The target is the bacillithiol system redox-active protein YtxJ from Candidatus Nomurabacteria.

Target sequence: MKNFLKPTTLLEIIEHSVKEPVLVFKHSLTCPISAGAYIRMNHGIEKKLIKYPVYIVVVQEKRELSNEIEQILNITHESPQIILIKNKQAIYDASHSDIQVNNIPLK

Starting nanobody, numbered sequentially along the chain: QVQLQESGGGLVQPGGSLRLSCAASGSISSVTSMGWYRQAPGKQREPVAISAFDGAILYAEPVKGRFTISRDNAQNKVYLQMNSLKPEDTAVYYCWLFDYERLSESWGQGTQVTVSS

Co-folded model of the target and the binder:
């Protein structure tokens, strides 16, 4: 997972989003759909097609952080899921097969 | 290329036990999730047990307490010990591997498990 930032707290992500927009990628270690999304996200980062820093949240390892993201950002939890956060607010989200690098808003 | 070979399936009476084995060969990193999915006739393939590279283990709710996943990382093998088998466990069981360094997903051809009187 070398191309992803590994967050400790939601506050870390939220404060970063004030400085620049950030993506959160919720990933499941036990789901082939999430494995597919992982490949696409990793490729997008390596090819610099994704213009934002990307935090990875592995649901099995960071259950409480995953729940906090749902509650504070008011975005129903899905796995896999990406959430684009700008100025402490979720401005875009996509889940499952809808996770496509070309669909991520450019700002 | 990664090849996955399952073995250990068969016919067993309710309450019996089976042990599935899966051997992975080819170019495989040390950062892999491995495990088992199953597909019963007329149903979608579903997860059974997954052992992730970080030591996390997931069991599907219907198999908790009855099935045990284990790995031999030196030989790139994963095992599924299935105890207290029920007719509802009848399915084709597929080995699954995802390699986080090579960014590849692999499936076995499947092994039939039949639980019948």
């Amino acid at each position: 997972m070398k191309n992803f930032l590994k967050p400790t707290t939601l506050l870390e992500i939220i404060e970063h989003s004030v400085k620049e927009p950030v993506l959160v990628f919720k990933h499941s270690l036990t789901c082939p759909i999430s494995a597919g999304a992982y490949i696409r996200m990793n490729h997008g980062i390596e090819k610099k097609l994704i213009k934002y820093p990307v935090y990875i949240v592995v649901v099995q390892e960071k259950r409480e952080l995953s729940n906090e993201i749902e509650q504070i950002l008011n975005i129903t939890h899905e796995s896999p899921q990406i959430i684009l956060i700008k100025n402490k607010q979720a401005i875009y989200d996509a889940s499952h097969s809808d996770i496509q690098v070309n669909n991520i808003p450019l700002k | 290329q990664v090849q996955l070979q399952e073995s250990g399936g068969g016919l067993v009476q309710p309450g019996g036990s089976l042990r599935l084995s899966c051997a992975a060969s080819g170019s495989i990193s040390s950062v892999t999730s491995m495990g088992w999915y199953r597909q019963a006739p007329g149903k979608q393939r579903e997860p059974v047990a997954i052992s992730a590279f970080d030591g996390a283990i997931l069991y599907a709710e219907p198999v908790k307490g009855r099935f045990t996943i284990s790995r031999d990382n030196a030989q790139n093998k994963v095992y599924l010990q299935m105890n207290s088998l029920k007719p509802e466990d009848t399915a084709v069981y597929y080995c699954w591997l995802f390699d986080y360094e090579r960014l590849s997903e692999s499936w076995g051809q499947g092994t039939q498990v039949t639980v019948s009187s």

All structures and effects on binding here are computed, not measured, and reflect how a structure prediction model judges the interface.

The first round combines D54K, Y100H and L103P. The binder's D54 lies near the target's like-charged E61, Y100 hydrogen-bonds to target H27 and packs against M1, H27, L29 and Y38, and L103 rests on target Y38 and N42. In the prediction, the variant behaves as a compromised binder. It has no reliable pose, and the three effects cannot be separated. The starting design remains the template, the best design so far.

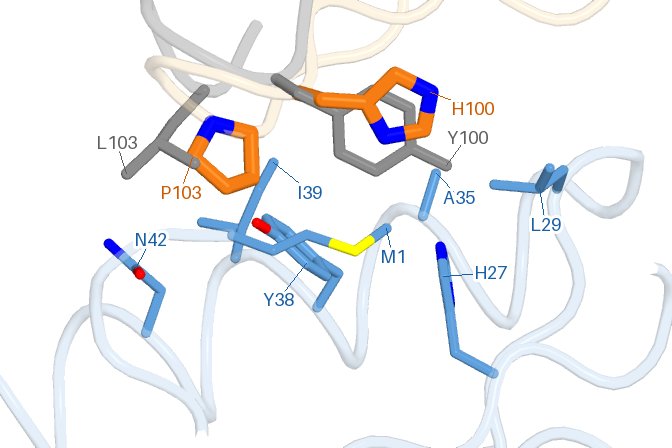
Y100H and L103P overlaid on the template's pose near target H27, L29, Y38 and N42, with old side chains gray, new ones orange and target residues blue. Only one of the repeated predictions is pictured each time, with dashes for its possible hydrogen bonds; the description keeps to bonds found in a majority of the models.

Next come A52V, W96M and E105F. A52, in CDR2, packs against target L29, while in CDR3 both W96 and E105 graze target P32 and A35, and W96 also brushes L29. Compared with the template, the trio produces looser predicted binding. Again the model cannot place the nanobody with confidence, leaving the cause open.

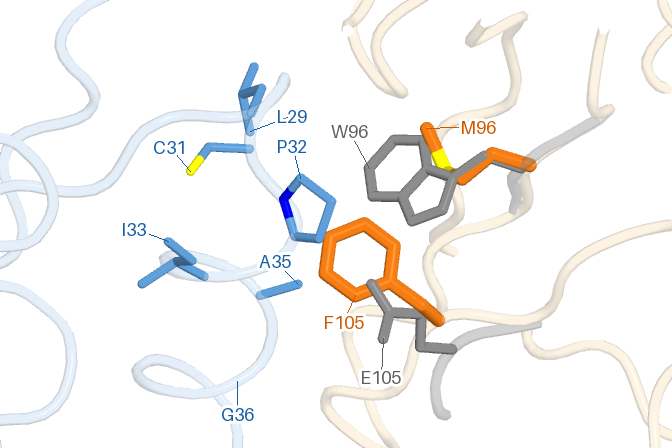
E105F and W96M overlaid on the template's pose near target L29, P32 and A35.

Y100L changes only the CDR3 tyrosine that spans target M1, H27, L29 and Y38. Here the predicted consequence is that binding worsens. No dependable pose emerges. Leucine is hydrophobic but has neither a ring nor a polar tip, so it probably cannot both fill this site and engage H27.

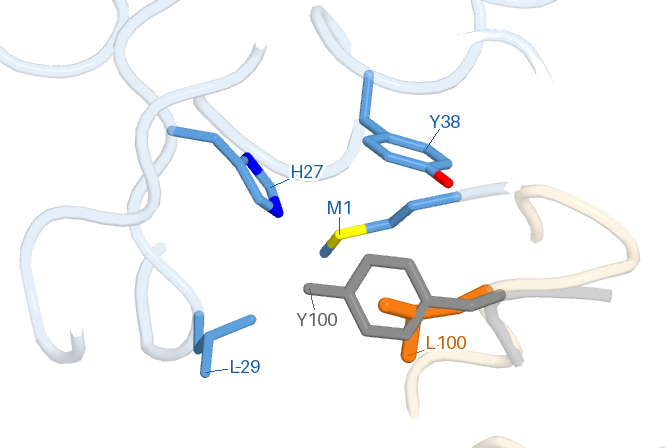
Y100L overlaid on the template's pose beside target M1, H27, L29 and Y38.

A52V now appears alone, enlarging the alanine against target L29. The bottom line is poorer predicted binding. With the pose uncertain, I can only suggest that valine's branch, so near the backbone, fits badly in this template.

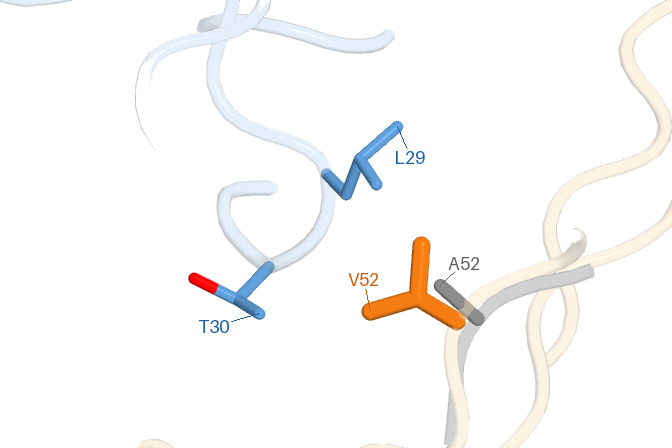
A52V overlaid on the template's pose beside target L29 and T30.

Y100A trims the tyrosine that bonds to target H27 down to a methyl group. If this mutation is made, binding is expected to be poorer. The model finds no convincing arrangement, presumably because alanine is too short to reach the tyrosine's partners.

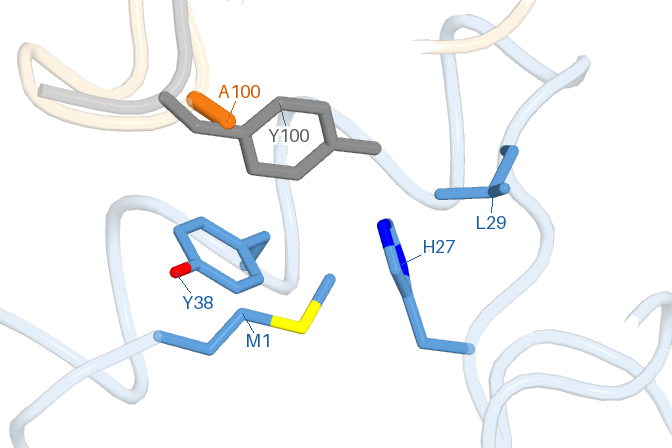
Y100A overlaid on the template's pose beside target M1, H27, L29 and Y38.

Y100W puts a larger aromatic among the same target residues, M1, H27, L29 and Y38. This variant is modelled as a weaker binder. Its placement is unreliable too, which suggests that a ring is not enough and that tyrosine's particular shape and hydroxyl matter.

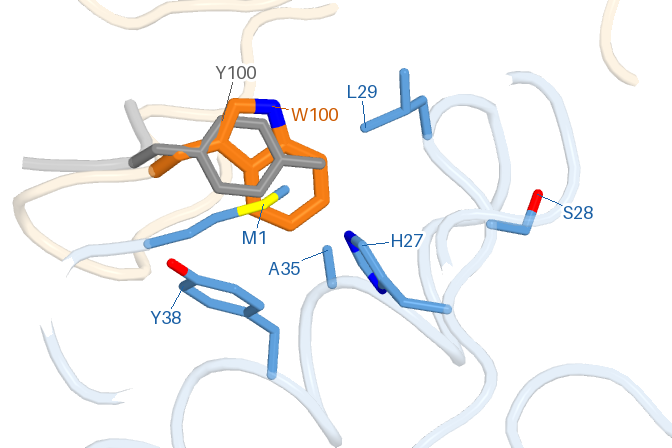
Y100W overlaid on the template's pose near target M1, H27, L29 and Y38.

In CDR2, F53L replaces a ring that packs against target M1. Relative to the template, it gives looser computed binding. There is no trustworthy pose to inspect, but leucine may offer too little flat surface here.

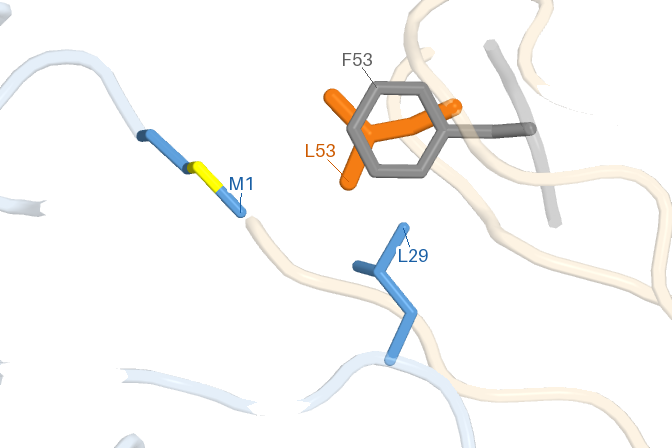
F53L with target M1 and L29.

The next round joins F98S, Y100R and E105T. F98 covers target A35, Y38 and I39, Y100 holds the H27 site, and E105 skims target P32 and A35. Binding worsens in the prediction, and the pose is uncertain. Losing Y100 could be enough, given its single mutations, but the other two are not tested apart. The template is still the starting design.

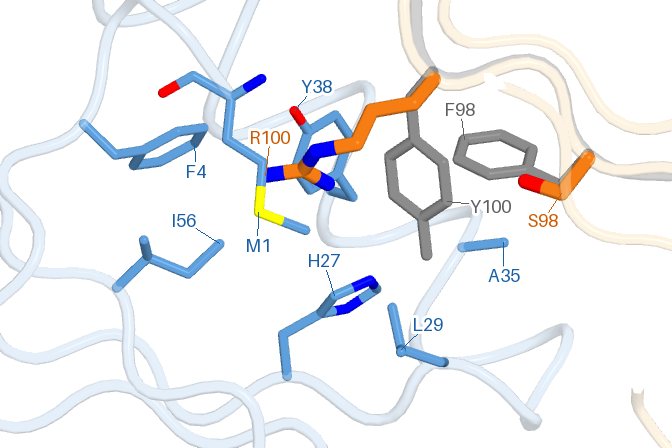
Y100R and F98S overlaid on the template's pose near target H27, L29, A35 and Y38.

L103V shortens the CDR3 residue lying on Y38 and N42 of the target's helix. The computed verdict is improved binding, and this becomes the template. V103 keeps both contacts and adds target I39, so the compact side chain probably sits better against the helix. Elsewhere, binder D54 gains packing on target L29 and A56 on target Q60, while F53 leaves M1 and framework Y37 loses its hydrogen bond to the backbone of target T30.

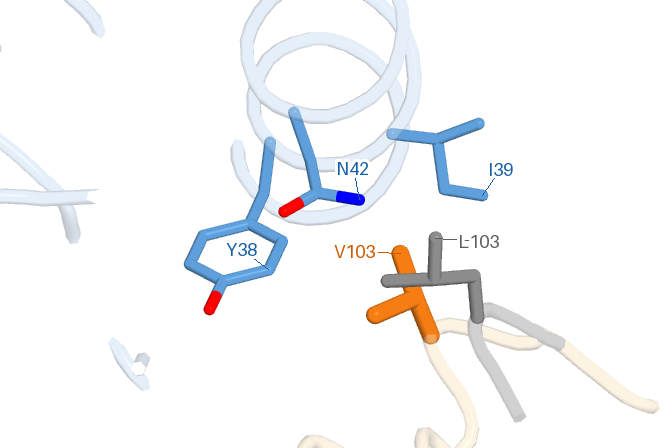
L103V with target Y38, I39 and N42.

S33I, M34V and E105Q are then made together. In CDR1, S33 hydrogen-bonds to the backbone of target L29 and M34 has no steady contact, while E105 grazes target P32, A35 and I39. With these mutations, binding is expected to be better, and all three are carried forward. Binder I33 packs on L29, Q105 hydrogen-bonds to the backbone of P32, and V34 still makes no lasting contact. The Y37 bond to T30 returns, though A52 and D54 leave L29 and A56 leaves Q60. Glutamine can donate to a backbone carbonyl as glutamate cannot, a plausible advantage, but no single mutation can claim the gain.

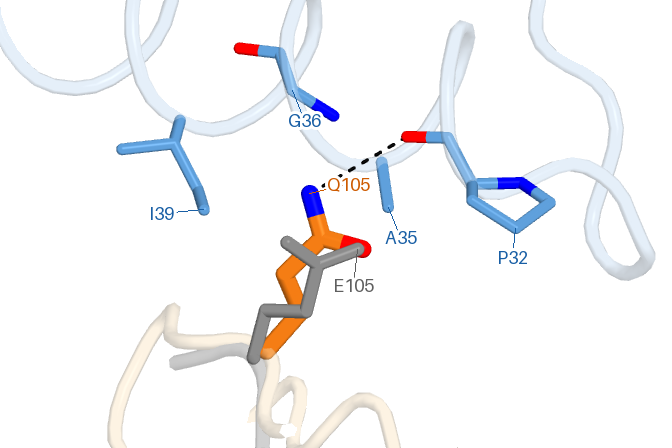
E105Q with target P32, A35, G36 and I39.

F98V removes the ring covering target A35, Y38 and I39. The variant behaves as an improved binder in the model and becomes the template. V98 packs only on A35, but binder W96 now packs on target T30 and Q105 on P32. Shedding bulk may let those neighbours settle closer to the target.

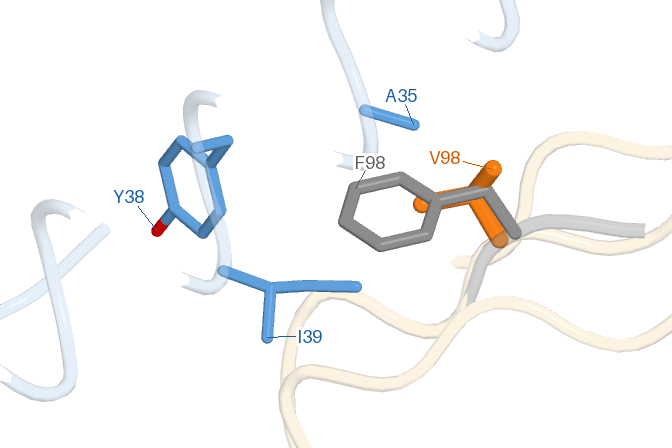
F98V with target A35, Y38 and I39.

The following round brings I33F, I50E and L58I. Binder I33 lies against target L29, and I50 and L58 both against T30. Compared with the template, the set produces looser predicted binding. F33 reaches L29 and T30, E50 still meets T30, and I58 loses contact. Y100 gains a hydrogen bond to the L29 backbone, and Q105 shifts its packing from P32 to I39. Placing a charge against T30 or losing the leucine's support could be costly, but neither is isolated.

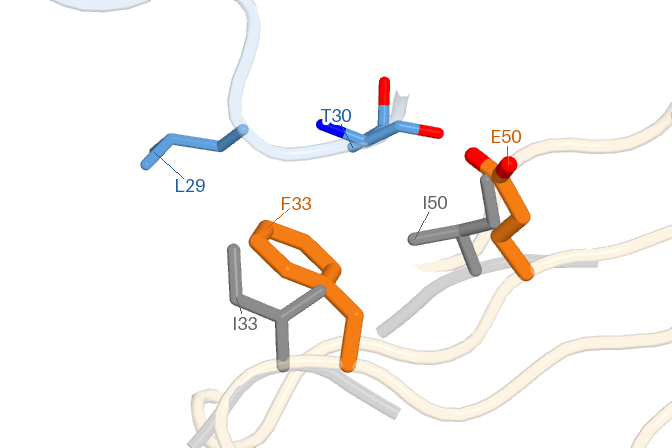
I33F and I50E with target L29 and T30.

Q105L swaps out the glutamine that packs on target P32 and bonds to its backbone. The predicted consequence is that binding worsens sharply. L105 only brushes target P32, G36 and I39, and the bond from binder Y37 to T30 disappears as well. Leucine's side chain cannot hydrogen-bond, so losing these two backbone anchors probably explains the size of the drop.

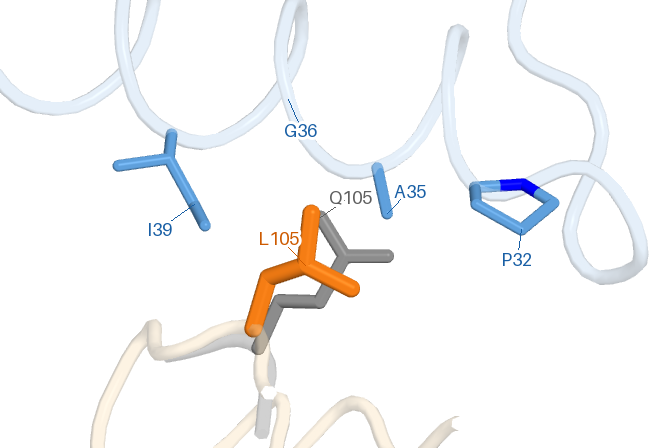
Q105L with target P32, A35, G36 and I39.

S104D adds a charge at a CDR3 position that just grazes target I39. The upshot is predicted binding essentially unaffected, and the template keeps S104. Aspartate makes the same marginal contact, suggesting that this position lies at the rim.

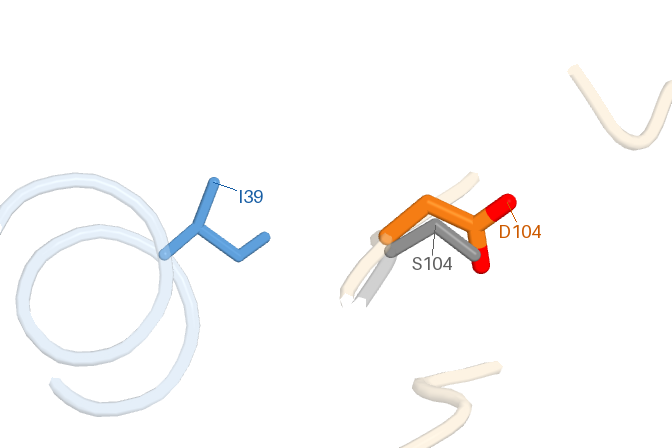
S104D with target I39.

A52L enlarges an alanine that by now has no steady contact with the target. If it is made, binding is predicted to be better, so leucine joins the template. L52 touches target L29 and T30 only lightly, which hardly explains the gain. Leucine branches farther from the backbone than valine and may fit more easily, but A52V was tested in a different template.

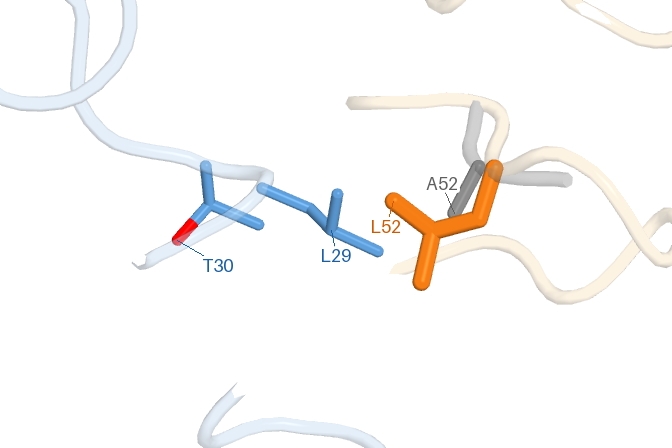
A52L with target L29 and T30.

F53S removes the CDR2 ring, which in this template packs on target L29. The variant is modelled as a compromised binder and is dropped. S53 makes no steady contact. Together with F53L, this suggests that the position needs a broad hydrophobic face.

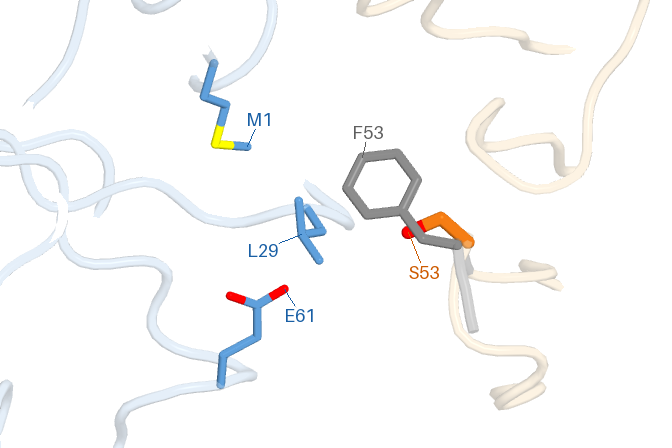
F53S with target M1, L29 and E61.

The best design overall carries S33I, M34V, A52L, F98V, L103V and E105Q. Its interface is modelled with confidence, and its predicted binding is far better than that of the start.

Final nanobody: QVQLQESGGGLVQPGGSLRLSCAASGSISSVTIVGWYRQAPGKQREPVAISLFDGAILYAEPVKGRFTISRDNAQNKVYLQMNSLKPEDTAVYYCWLVDYERVSQSWGQGTQVTVSS

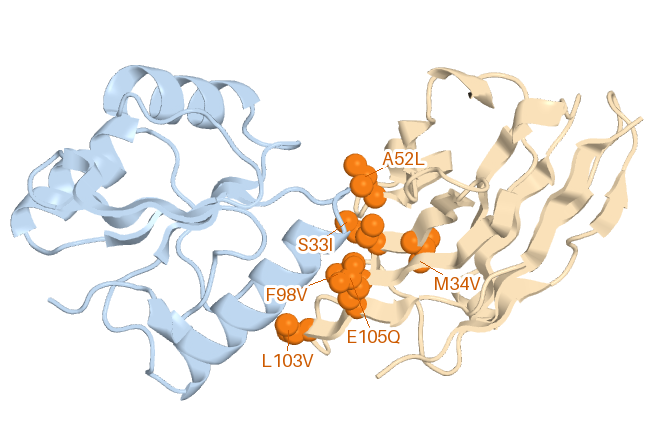
The final complex, with the target pale blue, the binder pale orange and the side chains that differ from the start as orange spheres.

For this target, the predictions favor a binder that grips the L29 to P32 loop and fits compactly against the adjoining helix. They call for tyrosine at binder position 100, reaching target M1, H27, L29 and Y38, and for hydrogen bonds from Q105 and Y37 to the backbone of target P32 and T30. Around that loop they favor hydrophobic cover, with binder I33 and F53 on L29, I50 and W96 on T30, W96 and W107 on P32, and L52 nearby. Against the helix, valine is preferred to the larger originals at binder positions 98 and 103, while 104 accepts serine or aspartate. The predictions argue against replacing Y100, shrinking F53, exchanging Q105 for a hydrophobic side chain and, at least in the starting design, putting valine at 52.